# Fitting a nanobody to holo-[acyl-carrier-protein] synthase

How can a binder grip a surface where greasy side chains sit among charged ones? This site on holo-[acyl-carrier-protein] synthase, from a Bacillota bacterium, mixes leucine, proline and phenylalanine with glutamate and arginine. A binder has to cover the nonpolar groups without stranding the charges. All structures and binding effects here are computed, not measured in a laboratory.

Target sequence: MIHAGGLGVTFGIGVDVVDLPRIAKVLERFPQRFPERILSPREMDYCQRGRNFLGALAGRFAAKEAVMKALGVGLGQGISWQDIEILNENTGRPVVYLHGGLKTMAAKLGVGTILISISHGEVCAVAQALALRSGVGEI

Starting nanobody: QVQLVESGGGLVQAGDSLRLSCAASGRTSSTYLLGWFRQAPGKERERVASIYVDDDSTDYADSVKGRFTISRDNAKRTLYLQMNTLKPEDTAVYYCAAITRGYRFYWGQGTQVTVSS

Backbone model:
Amino acid sequence: MIHAGGLGVTFGIGVDVVDLPRIAKVLERFPQRFPERILSPREMDYCQRGRNFLGALAGRFAAKEAVMKALGVGLGQGISWQDIEILNENTGRPVVYLHGGLKTMAAKLGVGTILISISHGEVCAVAQALALRSGVGEI
Amino acid sequence: QVQLVESGGGLVQAGDSLRLSCAASGRTSSTYLLGWFRQAPGKERERVASIYVDDDSTDYADSVKGRFTISRDNAKRTLYLQMNTLKPEDTAVYYCAAITRGYRFYWGQGTQVTVSS
Repeated sequence: MIHAGGLGVTFGIGVDVVDLPRIAKVLERFPQRFPERILSPREMDYCQRGRNFLGALAGRFAAKEAVMKALGVGLGQGISWQDIEILNENTGRPVVYLHGGLKTMAAKLGVGTILISISHGEVCAVAQALALRSGVGEI
Repeated sequence: QVQLVESGGGLVQAGDSLRLSCAASGRTSSTYLLGWFRQAPGKERERVASIYVDDDSTDYADSVKGRFTISRDNAKRTLYLQMNTLKPEDTAVYYCAAITRGYRFYWGQGTQVTVSS
């Protein structure tokens, strides 16, 4: 019996929208602890180079939420914010790297590449994540 | 670039008052928020007080409300923290901060406040 349902290239999709004023209030109160909890050292360096640290931080927060939604997982049980690292190519395009227990879990789920897109304006940041299956032949 | 230099720290006894000053220099046109933070040994840096540049509205940590007052003199480009009724738990390095509209933080080098019982 061949079951065709649910076997496409896509493992999962996630979207997250983050309210910038809310992130700003947390950042104003916890200027070191909050970003250090969310960002890896390399992500911190990248976000601090730009003129809009709040937007960059909120974008990564939204992107990490979107990635977790695409994978169907949440924080805890060996998964932390820094298990999802978002680094930029020279063109500025974000690329997702999984670490630790989350990397192992994604491999067990058959997830290969995770694609993301991030955008932010004055009031919100939005991110989308598309998790693709590993080992599936396609064009 | 904003440069910040704190002064006015020292050793005082419980119940005393102390006034900290923070002189700002360099480019300040993008500053949105000014604040005082403190860091006690073995603890993380915490917000003490902040003041918004546009309307001078203020915010205080619960632990200092009624005892500390943040203020500024825009003509002198100076931020102040008036600390009254000091307690031993107020002992910390106090940092002046300038926060841009993009939420980049510029910090001073800090000034030590020590309150003996």

Numbering runs sequentially along each chain, without an antibody scheme. Mutations are always in the binder, and each design is compared with the baseline, the best design so far.

## L33I and F105L

The binder's L33, in CDR1, rests against target E28, and its F105, in CDR3, against target P31. Does the nanobody bind better with L33I and F105L?

Yes, it is predicted to, and both mutations enter the baseline. I33 still meets target E28, while L105 touches target P31 and Q32. Binder Y52 and I99 gain packing on target E28 and P31, respectively. The fit may be snugger, but neither mutation can be credited separately.

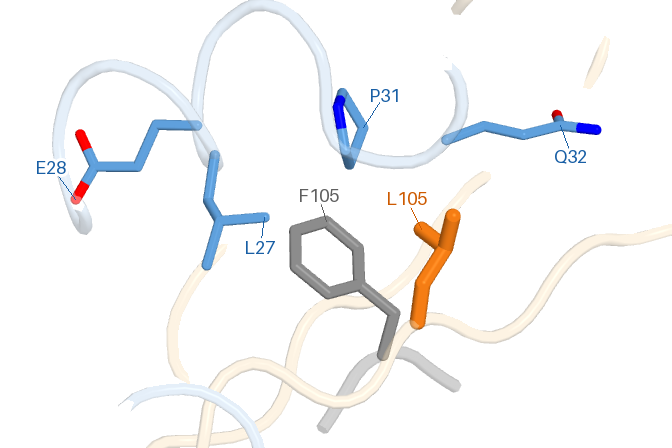
F105L beside target L27, E28, P31 and Q32, with the old side chain gray, the new one orange and target residues blue. Here and below, any dashes link polar atoms that lie close in one sampled model; the text counts only contacts that most of the models share.

## G102R and L105Y

Binder G102, in CDR3, makes backbone-to-backbone hydrogen bonds with target F53 and L54, while L105 lies on target P31 and Q32. What would you expect from G102R with L105Y?

Expect weaker binding. The pose shifts, R102 only grazes target R51 and F53, and Y105 packs against and hydrogen-bonds to target Q48. That new bond probably cannot repay the lost backbone pairing and proline contact.

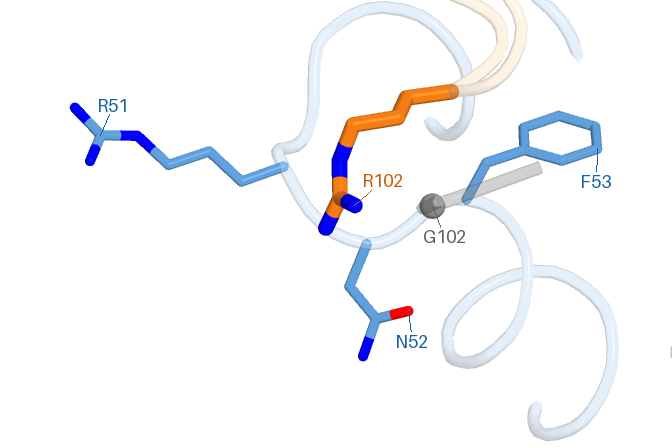
G102R near target R51, N52 and F53.

## G102E and L105V

Again, binder G102 pairs with the target's backbone and L105 covers target P31 and Q32. Is binding gained or reduced with G102E and L105V?

Greatly reduced, the prediction says. No reliable pose emerges, so there are no new contacts to read. Glutamate may crowd the backbone pairing, and valine may be too short to replace leucine.

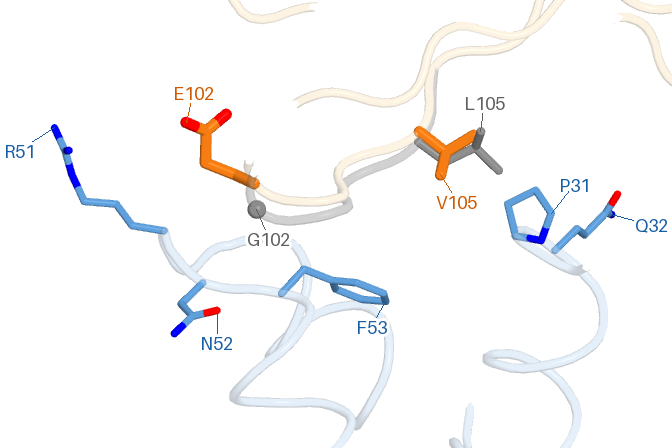
G102E and L105V with target P31, Q32, R51, N52 and F53.

## L105Y

Binder L105 sits against target P31 and Q32. In short, what is the expected effect of L105Y alone?

It is expected to diminish binding. The pose shifts, Y105 settles on target Q48, and binder I99 loses target P31. Tyrosine's length and hydroxyl may suit the proline patch poorly. This mutation could therefore explain some of the loss seen alongside G102R.

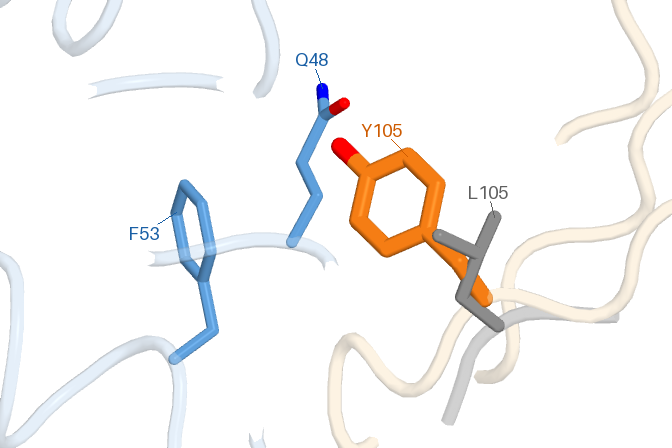
L105Y near target Q48 and F53, with the old binder laid onto the new pose.

## G102M and L105I

Binder G102 holds the backbone of target F53 and L54, and L105 contacts target P31 and Q32. Do the nonpolar mutations G102M and L105I push affinity up or down?

Predicted affinity goes far down, and the binder cannot be placed with confidence. Methionine adds bulk where glycine has none, and isoleucine branches closer to the backbone than leucine. Either might spoil the fit.

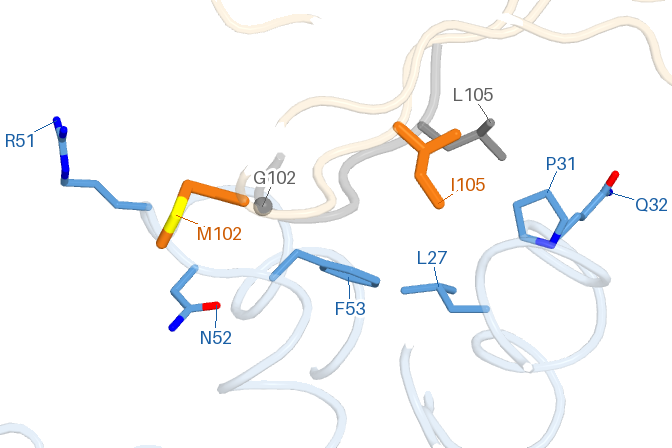
G102M and L105I with target L27, P31, Q32, R51, N52 and F53.

## Y52R and T100D

Binder Y52, in CDR2, packs against and hydrogen-bonds to target E28. T100, in CDR3, has no lasting target contact. Is binding better with Y52R and T100D?

Yes, modelled binding improves, and both mutations join the baseline. R52 forms a salt bridge with target E28, and binder R104 gains a hydrogen bond to the backbone of target G50. Charge pairing is a plausible cause, although D100, still without a steady contact, could help by shaping the loop.

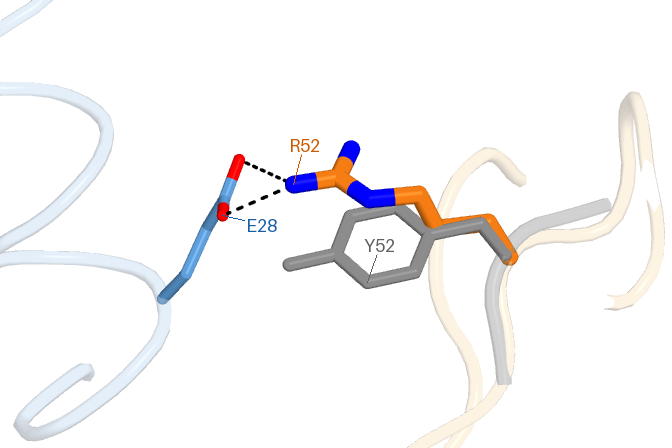
Y52R beside target E28.

## Y103R and R104T

In CDR3, binder Y103 packs against target A24, L27, E28 and L54 and hydrogen-bonds to E28. R104 bonds to target G50's backbone and touches target F53, close to the like charge of target R51. What would you expect from Y103R with R104T?

Expect much weaker binding, with no dependable pose. Arginine probably replaces the ring poorly on a largely nonpolar patch, though losing R104 may also matter.

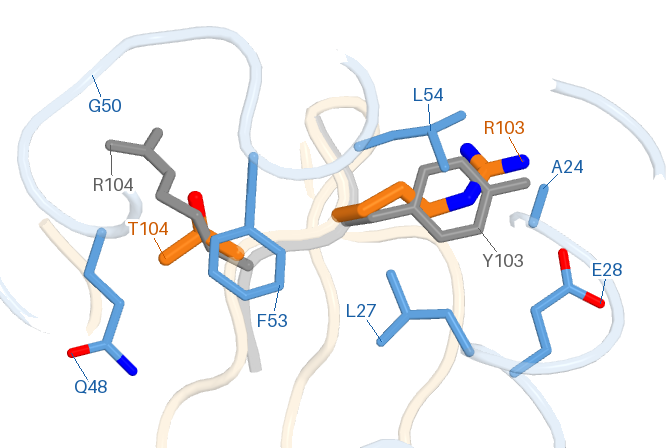
Y103R and R104T with target A24, L27, E28, Q48, G50, F53 and L54.

## G102F

Binder G102 lies backbone to backbone with target F53 and L54. Is binding gained or reduced with G102F alone?

It is sharply reduced in the model. F102 merely brushes target R51, N52, F53 and L54, the backbone pairing disappears, and binder R104 loses its bond to target G50. Glycine's small size or flexibility probably permits the close approach, which fits every other replacement tried here.

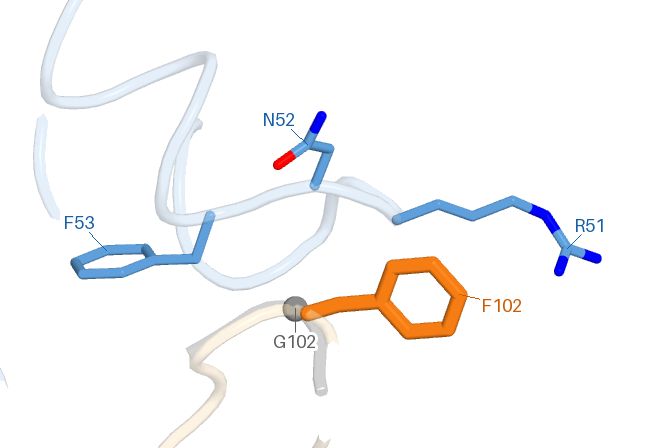
G102F near target R51, N52 and F53.

## I33V

Binder I33 leans on target E28. Briefly, what should I33V do to binding?

It is expected to weaken it. V33 still touches target E28, but binder R104 loses its bond to target G50. Being one carbon smaller, valine may pack less fully, though the contacts offer no clear explanation.

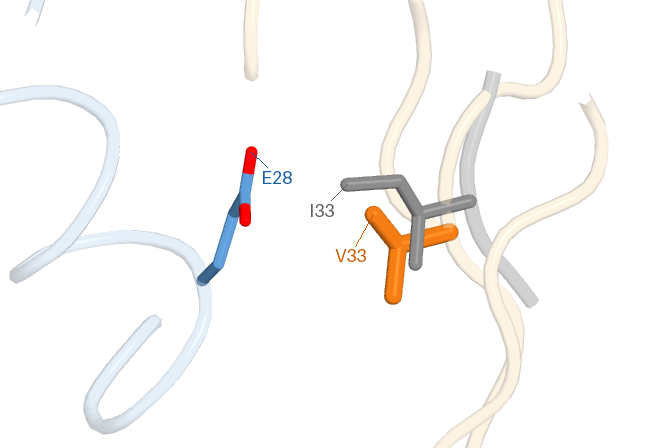
I33V beside target E28.

## I33T and Y103T

Binder I33 and Y103 both meet target E28, and Y103 also covers target A24, L27 and L54. Do I33T and Y103T move affinity up or down?

Far down, by prediction, and no trustworthy pose is found. Small, polar threonines probably leave too little nonpolar surface for packing, but their shares of the loss cannot be separated.

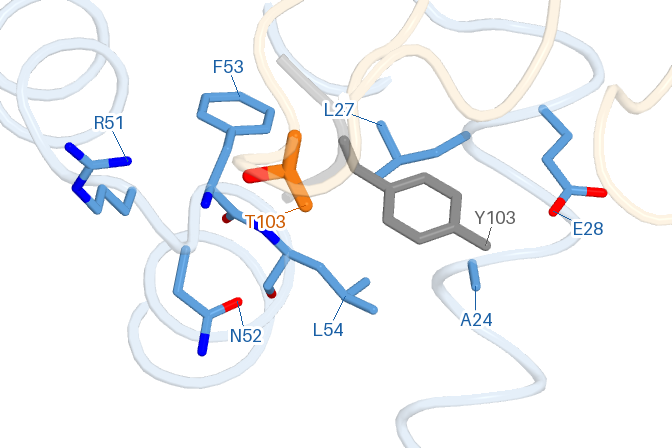
Y103T laid onto the earlier design's pose, with target A24, L27, E28, F53 and L54.

## L105K

Binder L105 remains against target P31 and Q32. Does the nanobody bind better with L105K?

No, it is predicted to bind worse. It adopts a different pose, with K105 against target Q48. As with tyrosine, a polar tip seems ill suited to covering the proline.

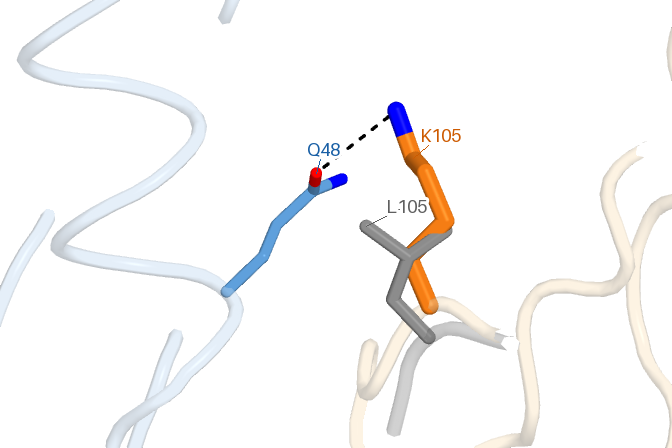
L105K near target Q48, with the old binder laid onto the new pose.

## L105F

Binder L105 touches target P31 and Q32. What would you expect if L105F restores the original residue?

Expect stronger binding, so F105 enters the baseline. It packs on target L27 and P31, while binder framework residues R45 and W107 gain contacts with target Q32 and P31, respectively. A flat, nonpolar ring probably spans this patch better. The earlier gain may thus have come from L33I, although the surrounding sequence has since changed.

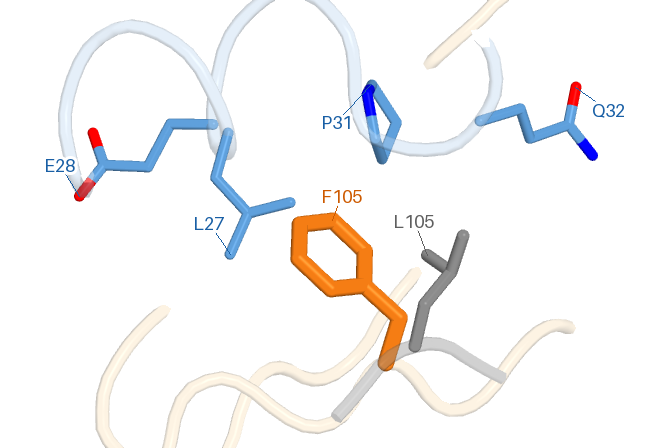
L105F with target L27, E28, P31 and Q32.

## Y103N and F105H

Binder Y103 covers target A24, L27, E28 and L54, and F105 covers target L27 and P31. Is binding gained or reduced with Y103N and F105H?

Predicted binding is heavily reduced, and no convincing pose remains. Both replacements are smaller and more polar, so they probably cover the hydrophobic surface poorly.

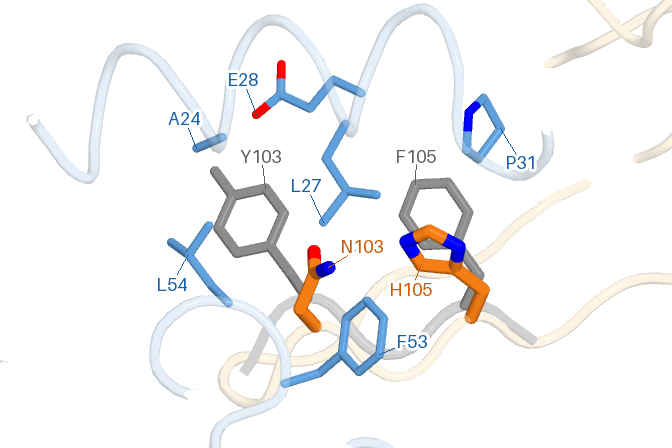
Y103N and F105H laid onto the earlier design's pose, with target A24, L27, E28, P31, F53 and L54.

## Y103W and R104Q

Binder Y103 keeps its packing and its hydrogen bond to target E28, while R104 now only skims target Q48, G50, R51 and F53. What is the likely effect of Y103W with R104Q?

Binding is expected to fall steeply, and the pose becomes uncertain. Tryptophan is bulkier and lacks tyrosine's hydroxyl, so aromatic character alone may not suffice. R104Q could also contribute.

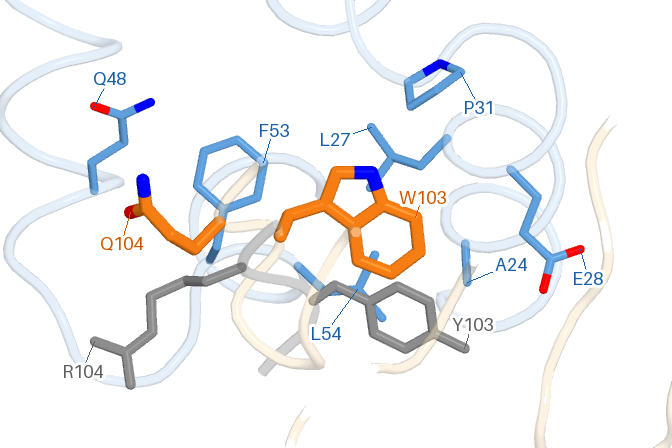
Y103W and R104Q with target A24, L27, E28, P31, Q48, F53 and L54.

## Y103M and F105N

Binder Y103 bonds to target E28 amid A24, L27 and L54, and F105 rests on target L27 and P31. Do Y103M and F105N send affinity up or down?

Well down, in the computation. M103 keeps target A24, L27 and L54 but loses E28. N105 touches target P31 and bonds to its backbone, but loses L27. Those losses probably outweigh the new bond and binder R104's added packing on target F53.

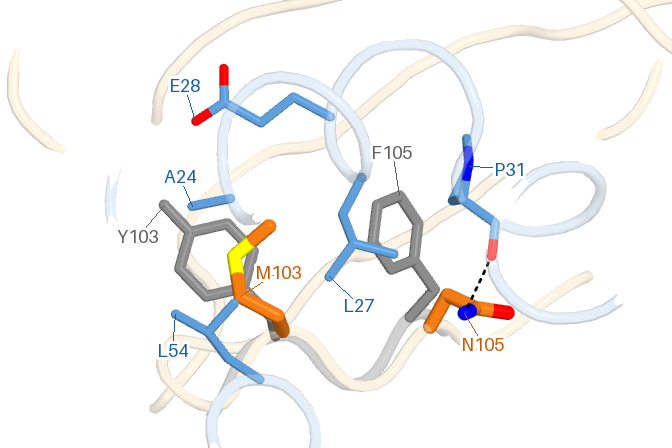
Y103M and F105N with target A24, L27, E28, P31 and L54.

## What this target wants from a binder

The best design carries L33I, Y52R and T100D, with F105 restored. It is predicted to bind far better than the starting nanobody, with a confidently modelled interface.

Final sequence: QVQLVESGGGLVQAGDSLRLSCAASGRTSSTYILGWFRQAPGKERERVASIRVDDDSTDYADSVKGRFTISRDNAKRTLYLQMNTLKPEDTAVYYCAAIDRGYRFYWGQGTQVTVSS

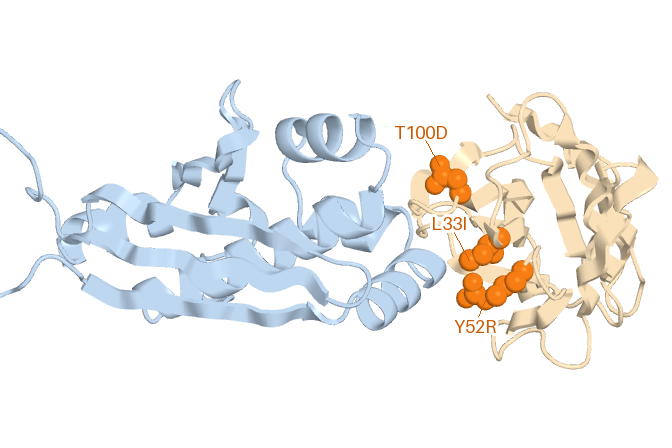
The final complex, with the target pale blue, the binder pale orange and side chains that differ from the start as orange spheres.

The predictions favor a CDR3 with glycine at 102 to pair with the backbone of target F53 and L54, tyrosine at 103 to cover target A24, L27 and L54 while bonding to E28, and phenylalanine at 105 over target L27 and P31. Around target E28, they favor isoleucine at binder position 33 and arginine at 52, though R52's benefit is not separated from D100's. In the framework, binder F37 and W107 cover target P31, R45 meets target Q32, and E44 forms a salt bridge with target R33.

The predictions discourage adding a side chain at binder position 102, shrinking 33 or putting a polar tip at 105. Every design that replaces Y103 also fares far worse, although each carries a second mutation.